The target is the Hikeshi-like domain-containing protein from Giardia intestinalis.

Target sequence: MFGCVVCHLGYSDQFQQTAEGSYLLSFPNSFGLGNISVFTFAPASLTSCAVEVAVSADGFYEKIGYLTEYSPSITFVTGLERLNKAELPFSLCLTLVPLESVDQNLPYQPTDYELALLNQATTKMVDHFKRYLAPSVVAHGGQEYVSLKRVMMWKDTFLKESKALGTFWD

Starting minibinder: SPIPEPFADHVPFTDEFLRFFRAALFLGLTPGKRRRAERLMDDYLAGPGAGVRPHVQRELRRVRRLVAQ

Co-folded model of the target and the binder:
Amino acid sequence: MFGCVVCHLGYSDQFQQTAEGSYLLSFPNSFGLGNISVFTFAPASLTSCAVEVAVSADGFYEKIGYLTEYSPSITFVTGLERLNKAELPFSLCLTLVPLESVDQNLPYQPTDYELALLNQATTKMVDHFKRYLAPSVVAHGGQEYVSLKRVMMWKDTFLKESKALGTFWD
Amino acid sequence: SPIPEPFADHVPFTDEFLRFFRAALFLGLTPGKRRRAERLMDDYLAGPGAGVRPHVQRELRRVRRLVAQ
Repeated sequence: MFGCVVCHLGYSDQFQQTAEGSYLLSFPNSFGLGNISVFTFAPASLTSCAVEVAVSADGFYEKIGYLTEYSPSITFVTGLERLNKAELPFSLCLTLVPLESVDQNLPYQPTDYELALLNQATTKMVDHFKRYLAPSVVAHGGQEYVSLKRVMMWKDTFLKESKALGTFWD
Repeated sequence: SPIPEPFADHVPFTDEFLRFFRAALFLGLTPGKRRRAERLMDDYLAGPGAGVRPHVQRELRRVRRLVAQ
């Protein structure tokens, strides 16, 4: 028994069993979807197995991670909109696998979609970096310069502001 | 090209420098992305980054080494 919460869309538990140990929840597209949380209502039943969680669409399949007795939920973004695939129908695929076949020590690996979203955030950081440096840029002989000290100060200032505001890369 | 003495502690503020710094910020999420970022940073250090003063170059190489960790 599984549930799903999709930001901007709501709750669903309408997973369809497609085979023994395989379940599917389908969506018509991913326009405007936020974070997706997938979870089990019965984590105690996962003593000898885990639930492999994946996103599937036409020409696309991406393993997200696993639900286990001790990690009964996972939260992720599909990122299909960022990859110009938002119009495609997609499915959440849940597959029971033997627990001994799962490497419990492997960290969660971000999807290509999460990497695309991090690239957007990196672009915002570079824009902040440029705005921070702009008042200290000096021109000489047709070339612009910035002090290494100012560059390194940006890092410290950015980290402090991020922690204090809790709004950037937490 | 030599960096003028008043700018001995400076780096040219160019698109190449911004791409070097962007690569350093994007690091470490997948092996393919990491290798691409490392190549971009190495190209900068061998080209525009070689024209900065030695102590500035050492700090830019320190940033590059953070990628390898």

All structures and binding effects here were computed rather than measured.

## Round 1

D9N/F17W/L29S was predicted to be highly unfavorable for binding. Binder loop residue D9 had formed a backbone hydrogen bond with target L148, while F17 and L29 in helix 1 had rested on target F129/V151 and L118, respectively. The variant could not be placed reliably. Tryptophan may have crowded the interface, or serine left it short of hydrophobic surface.

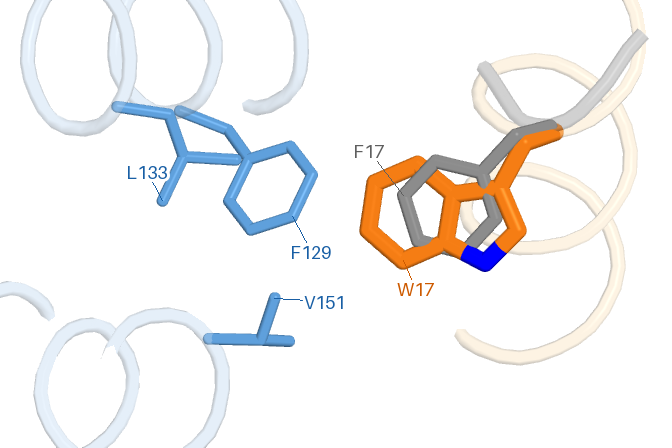
F17W near target F129, L133 and V151, with the old side chain gray, the new one orange and target residues blue. In every panel, a dashed line is a polar contact in that particular model; the text goes by what most predictions agree on, which may be fewer bonds.

## Round 2

With F13Y/F21L, predicted affinity stayed about where it was. In the binder loop, Y13 preserved the phenylalanine's packing against target L133, V137 and E144–V146, and its backbone hydrogen bond to E144. In helix 1, the smaller L21 kept target F129 but lost V151 and W154, at no evident net cost. Neither mutation was kept.

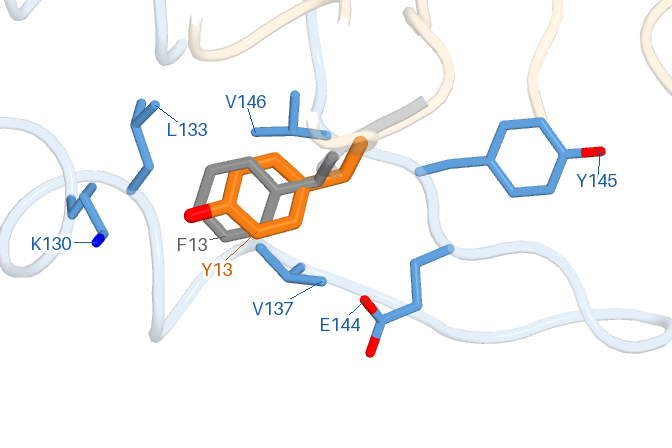
F13Y among target L133, V137 and E144–V146.

## Round 3

L29R/V63F left the modelled interaction essentially undisturbed. Binder R29 gave up target L118 and only grazed W169, while F63 in helix 3 added target K155 to the existing M152 contact. The binder shifted, and gains may have offset losses. The starting design remained the reference.

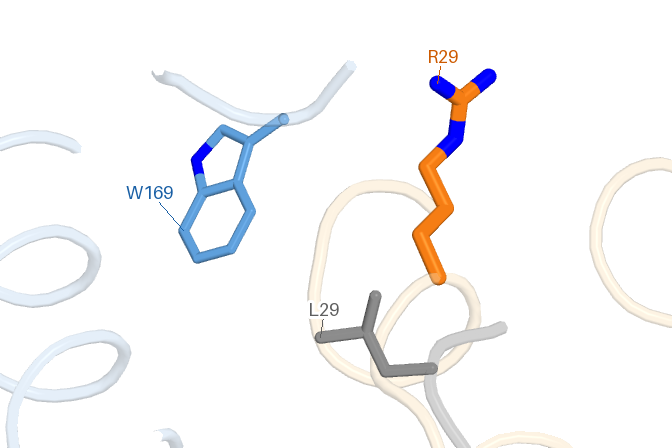
L29R near target W169, with the old binder overlaid on the new pose.

## Round 4

F7H/F21W was predicted to be unfavorable for binding. Binder loop residue F7 had lain against target V138, H140 and Y145, and F21 against target F129, V151 and W154. No dependable pose emerged, so histidine's polarity and tryptophan's bulk both remained possible causes.

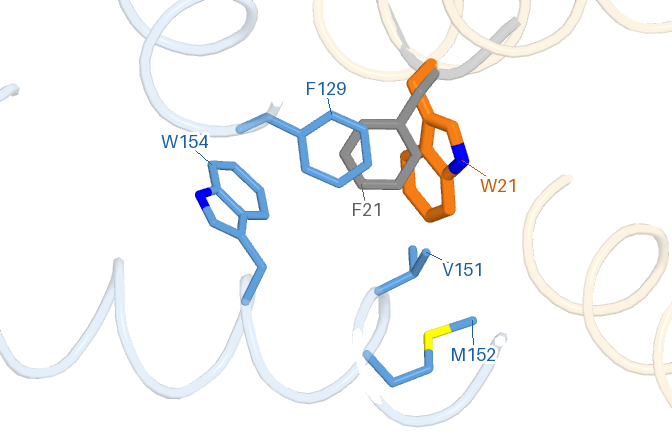
F21W by target F129, V151, M152 and W154, with the variant overlaid on the earlier pose.

## Round 5

With E16D/L45F, predicted affinity rose sharply, making this the best design so far. Neither binder position, in helices 1 and 2, touched the target steadily before or after. Elsewhere, binder P31 gained target P110 and binder V63 gained target K155, while contacts with target Q143 and V151 were lost. These changes hardly explained the gain, though an effect on the binder's own fold was conceivable.

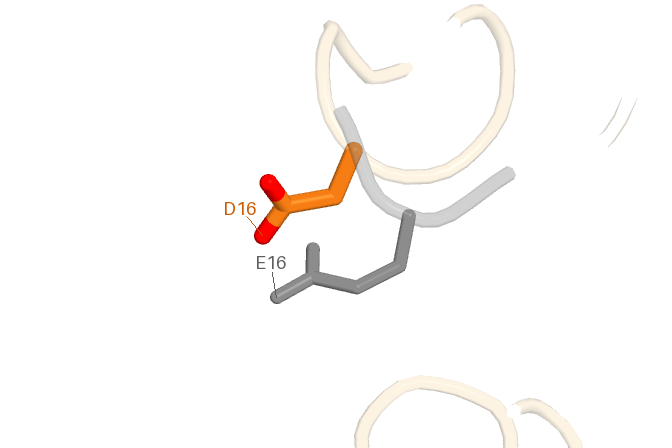
E16D, with the old binder overlaid on the new pose and no target residue close enough to draw.

## Round 6

L29E/L60T severely undermined the modelled interaction. Binder L29 had brushed target L118, T122 and M125, and L60 in helix 3 had brushed target V151. Neither replacement made steady contact, and binder P31 lost target Y108 and P110. The leucines may have supported the helical packing in a way that polar residues could not.

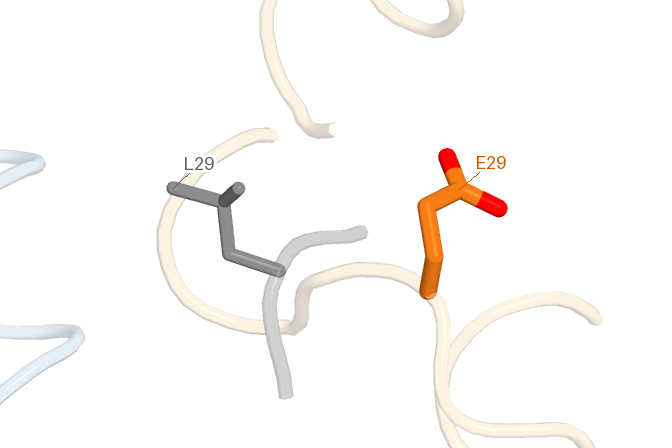
L29E, with the old binder overlaid on the new pose and no target residue within drawing range.

## Round 7

F13V/L18A was predicted to be very unfavorable for binding, and yielded no trustworthy pose. Binder F13 had bridged a target helix and strand, and L18 in helix 1 had covered target F129 and K130. Shrinking both side chains probably left that surface poorly filled.

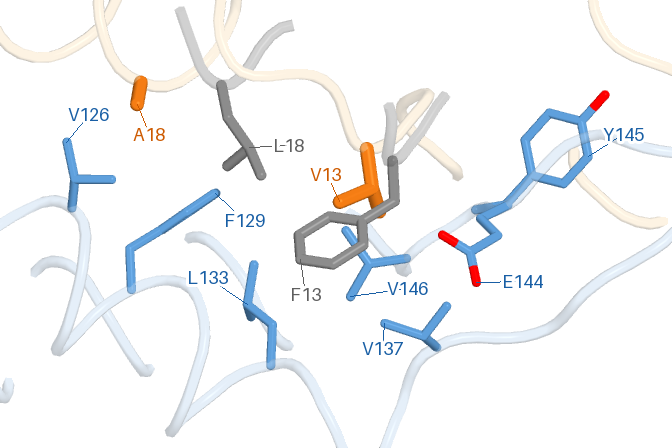
F13V and L18A near target V126, F129, L133 and Y145.

## Round 8

With F7N/L25W, predicted affinity fell steeply. The small, polar N7 lost the phenylalanine's hold on target V138, H140 and Y145. In helix 1, W25 kept target M125 and reached K155, but the binder shifted and its N-terminal contacts rearranged. Lost aromatic packing or added bulk could have been responsible.

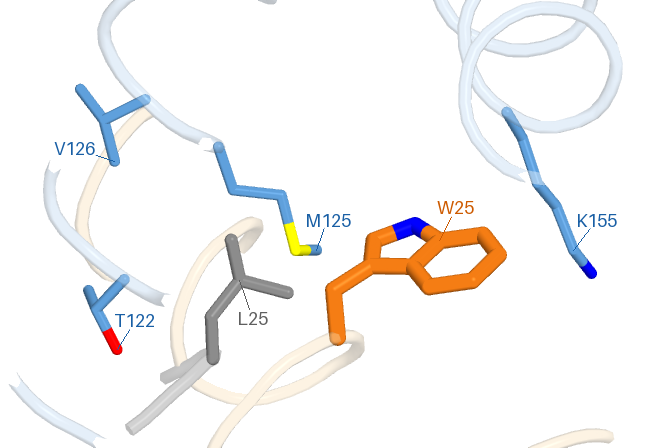
L25W near target T122, M125, V126 and K155.

## Round 9

Due to F26I/L29F, the modelled interaction was greatly weakened. In binder helix 1, I26 retained target L118 and T122 but lost R82 and N119. F29 settled more firmly on target L118 and M125, and the pose moved. Both replacements were hydrophobic, which suggested that shape mattered here too.

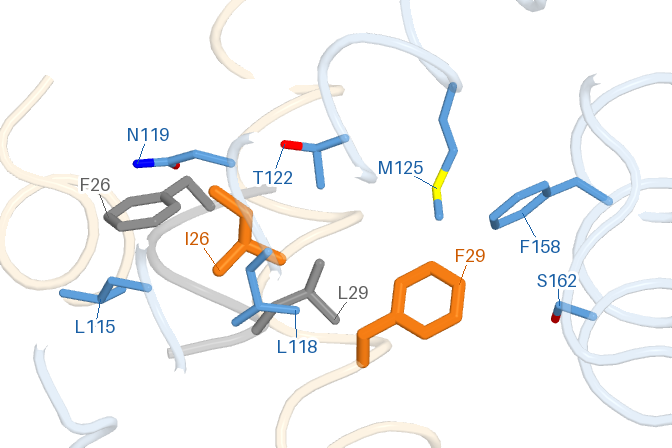
F26I and L29F by target L118, N119, T122 and M125.

## Round 10

H10L/L18K/L27E was predicted to be strongly unfavorable for binding, with no reliable placement. H10 in the binder's strand had lain along target Y145–S147, whereas L27 had no steady contact. Lysine at binder position 18 would have brought a positive charge beside target F129 and K130, a plausible but unisolated cause.

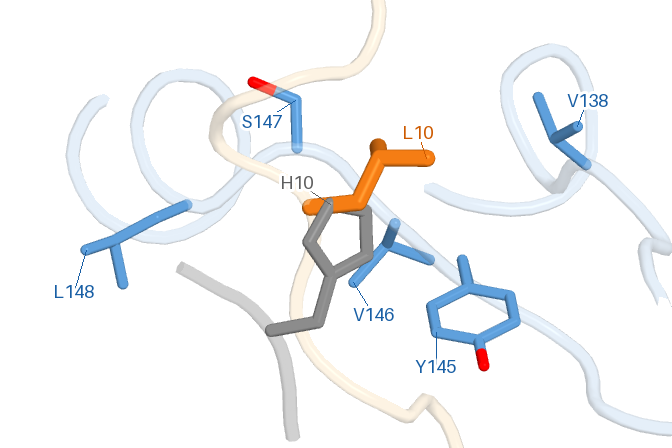
H10L beside target V138 and Y145–L148.

## Round 11

With R36Q/L66I, predicted affinity barely moved. Q36 in binder helix 2 just reached target E62, where arginine had made no steady contact. I66 in helix 3 kept target K155 and added L159, but the extra hydrophobic contact brought no clear net benefit, and the pair was dropped.

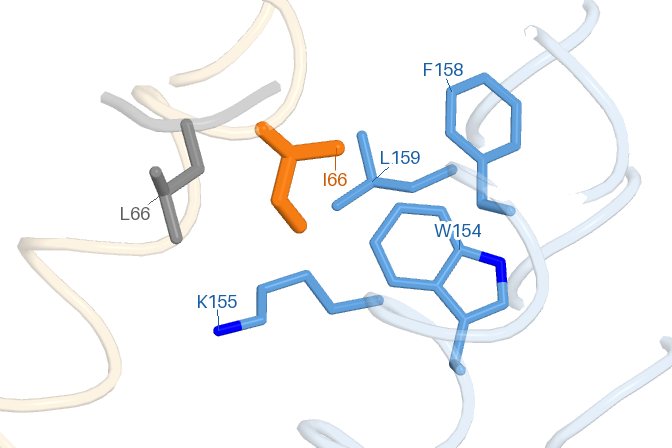
L66I near target W154, K155, F158 and L159.

## Round 12

F13Y/E59L badly undermined the modelled interaction. Binder Y13 again preserved its contacts. L59 in helix 3 touched more than the glutamate had, adding target V151 and M152 to L148, while binder V63 lost target K155. Since F13Y had been tolerated in round 2, E59L was the likelier cause, perhaps by unsettling helix 3.

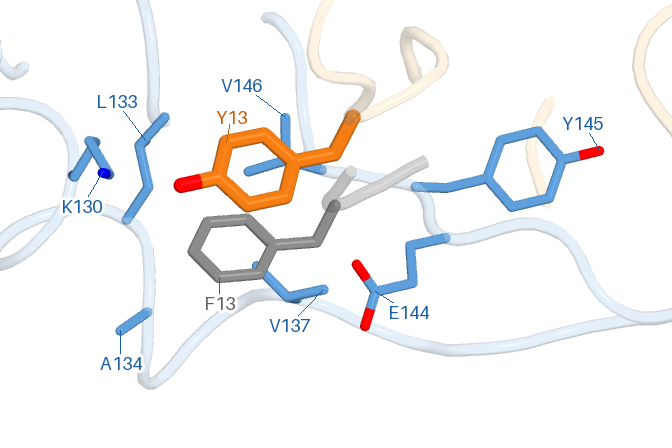
F13Y surrounded by target K130, L133, V137 and Y145.

## Round 13

F13Y/L66E was predicted to be favorable for binding and became the best design so far. Binder Y13 made the same contacts as phenylalanine. E66 still lay against target K155 but now also formed a salt bridge with it, which leucine could not do. Binder T30 and V67 gained target L118 and K155, respectively. The charge pairing was the most plausible source of the gain, although it was not tested alone.

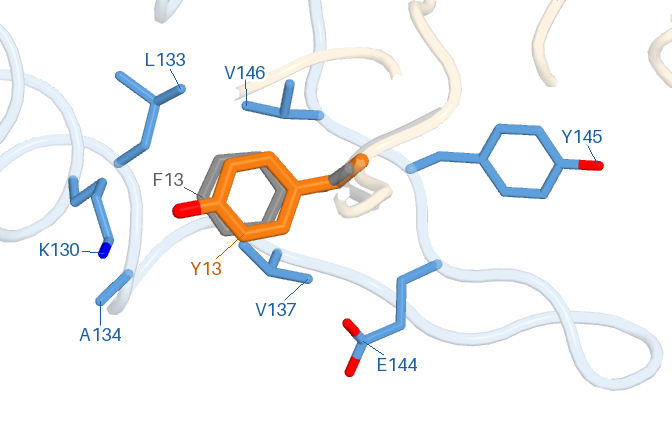
F13Y alongside target L133, A134, V137 and E144–V146.

## Round 14

With F7W/R22S, predicted affinity fell. Binder W7 retained the contacts with target V138, H140 and Y145. R22 in helix 1 had hydrogen-bonded to target N119 and T123 and lain across T122 and V126; the short S22 touched only target M125, and the binder shifted. Losing that polar anchor probably accounted for the decline.

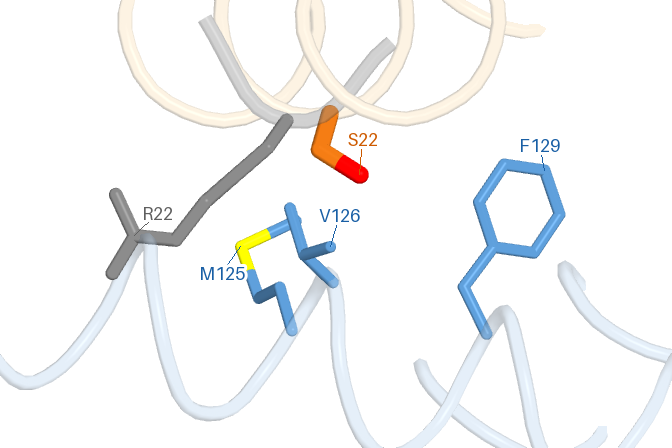
R22S near target M125, V126 and F129, with the old binder overlaid on the new pose.

## Round 15

Due to V11I/L27Y/V52I, the modelled interaction was reinforced, and this became the best design so far. I11 in the binder's strand kept the backbone hydrogen bond to target V146, consistent with isoleucine and valine both suiting strands. Binder positions 27 (helix 1) and 52 (a loop) still lacked steady target contacts. The only addition, binder V67 against target L159, left the improvement largely unexplained.

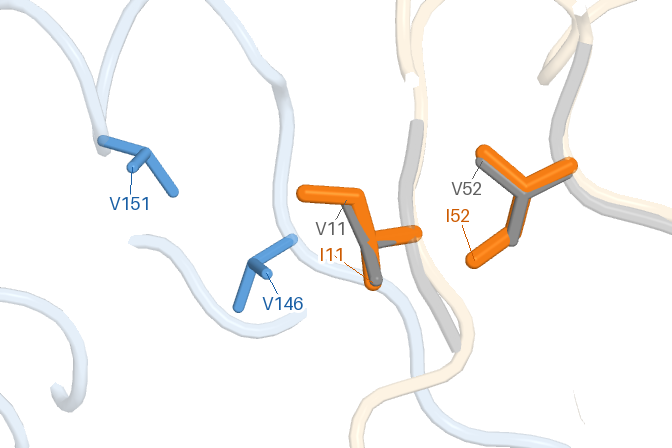
V11I and V52I with target V146 and V151.

## Round 16

H10W/F21L/A68F was predicted to be unfavorable for binding. Binder W10 added target V138, and F68 near the C-terminus pressed more closely on target M125. However, L21 lost target W154, and binder R22 lost its hydrogen bonds to target N119. F21L had been tolerated in an earlier design, so it could not simply be blamed.

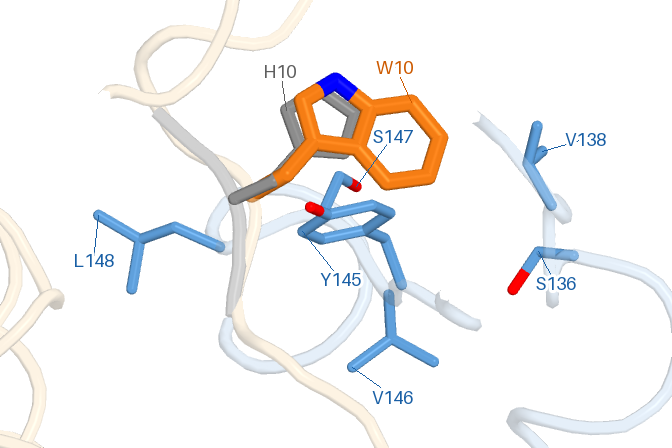
H10W by target V138 and Y145–L148, with the old binder overlaid on the new pose.

## Round 17

With H10Y/R22F, predicted affinity dropped sharply. Binder Y10 added target V138. F22 exchanged the arginine's hydrogen bonds for packing against target M125, V126, F129 and W154, while binder F21 and V63 both lost W154. As with serine, the missing hydrogen bonds were a likely cause, and the ring may also have displaced its neighbors.

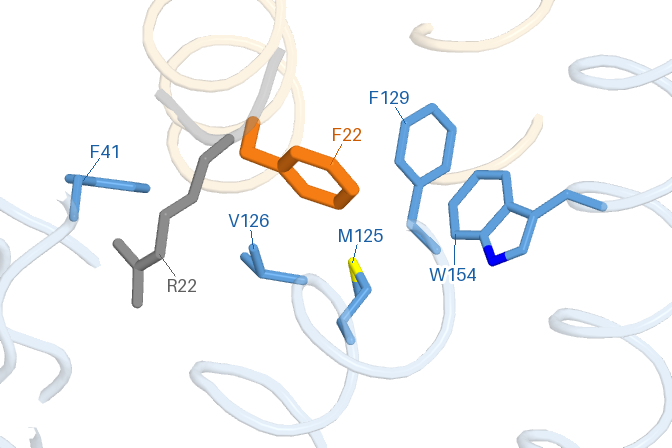
R22F near target M125, V126, F129 and W154, with the old binder overlaid on the new pose.

## Round 18

I11D/F26M heavily undermined the modelled interaction, leaving no credible pose. Aspartate is a poor strand former and may have disturbed the pairing of binder position 11 with target V146. Flexible methionine may also have been a poor substitute for binder F26 against target L118, N119 and T122.

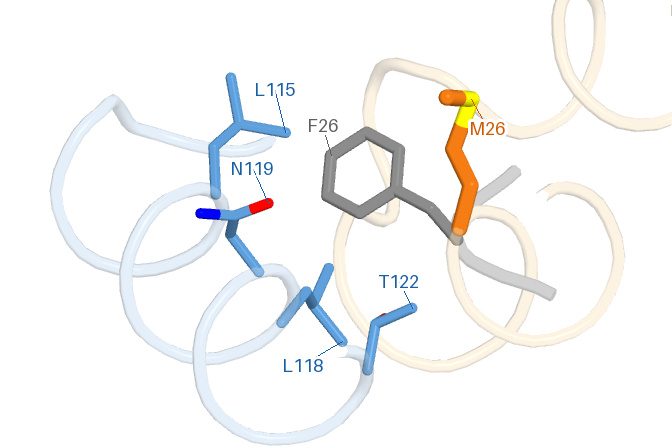
F26M by target L115, L118, N119 and T122, with the variant overlaid on the earlier pose.

## The final design and what the target wants

The best design overall came from round 15 and carried V11I/F13Y/E16D/L27Y/L45F/V52I/L66E. It had a confidently modelled interface and was predicted to bind far better than the start.

Final sequence: SPIPEPFADHIPYTDDFLRFFRAALFYGLTPGKRRRAERLMDDYFAGPGAGIRPHVQRELRRVRREVAQ

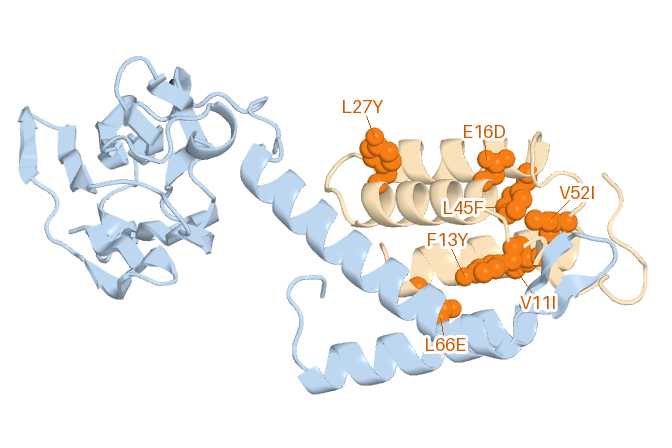
The final complex, with the target pale blue, the binder pale orange and side chains that differ from the start as orange spheres.

The predictions favored a binder whose residues 9–13 paired through the backbone with target E144–L148, with valine or isoleucine at 11. They favored aromatic rings at binder 7, over target V138/H140/Y145, and at 13, against target L133/V137. Along the target's helices, they favored hydrophobic side chains at binder 17, 18, 21, 25 and 26, with R22 hydrogen-bonding to target N119 and T123. In helix 3, the preferred arrangement had binder V63 and V67 against target W154, and E66 paired with target K155.

Because mutations always came in groups, the warnings are tentative. The predictions argued against small or polar replacements at binder 7, 13 and 18, aspartate at 11, leucine at 59, and replacing R22 or F26. Extra hydrophobic contacts did not reliably help, while the largest predicted gain came from positions with no steady target contact.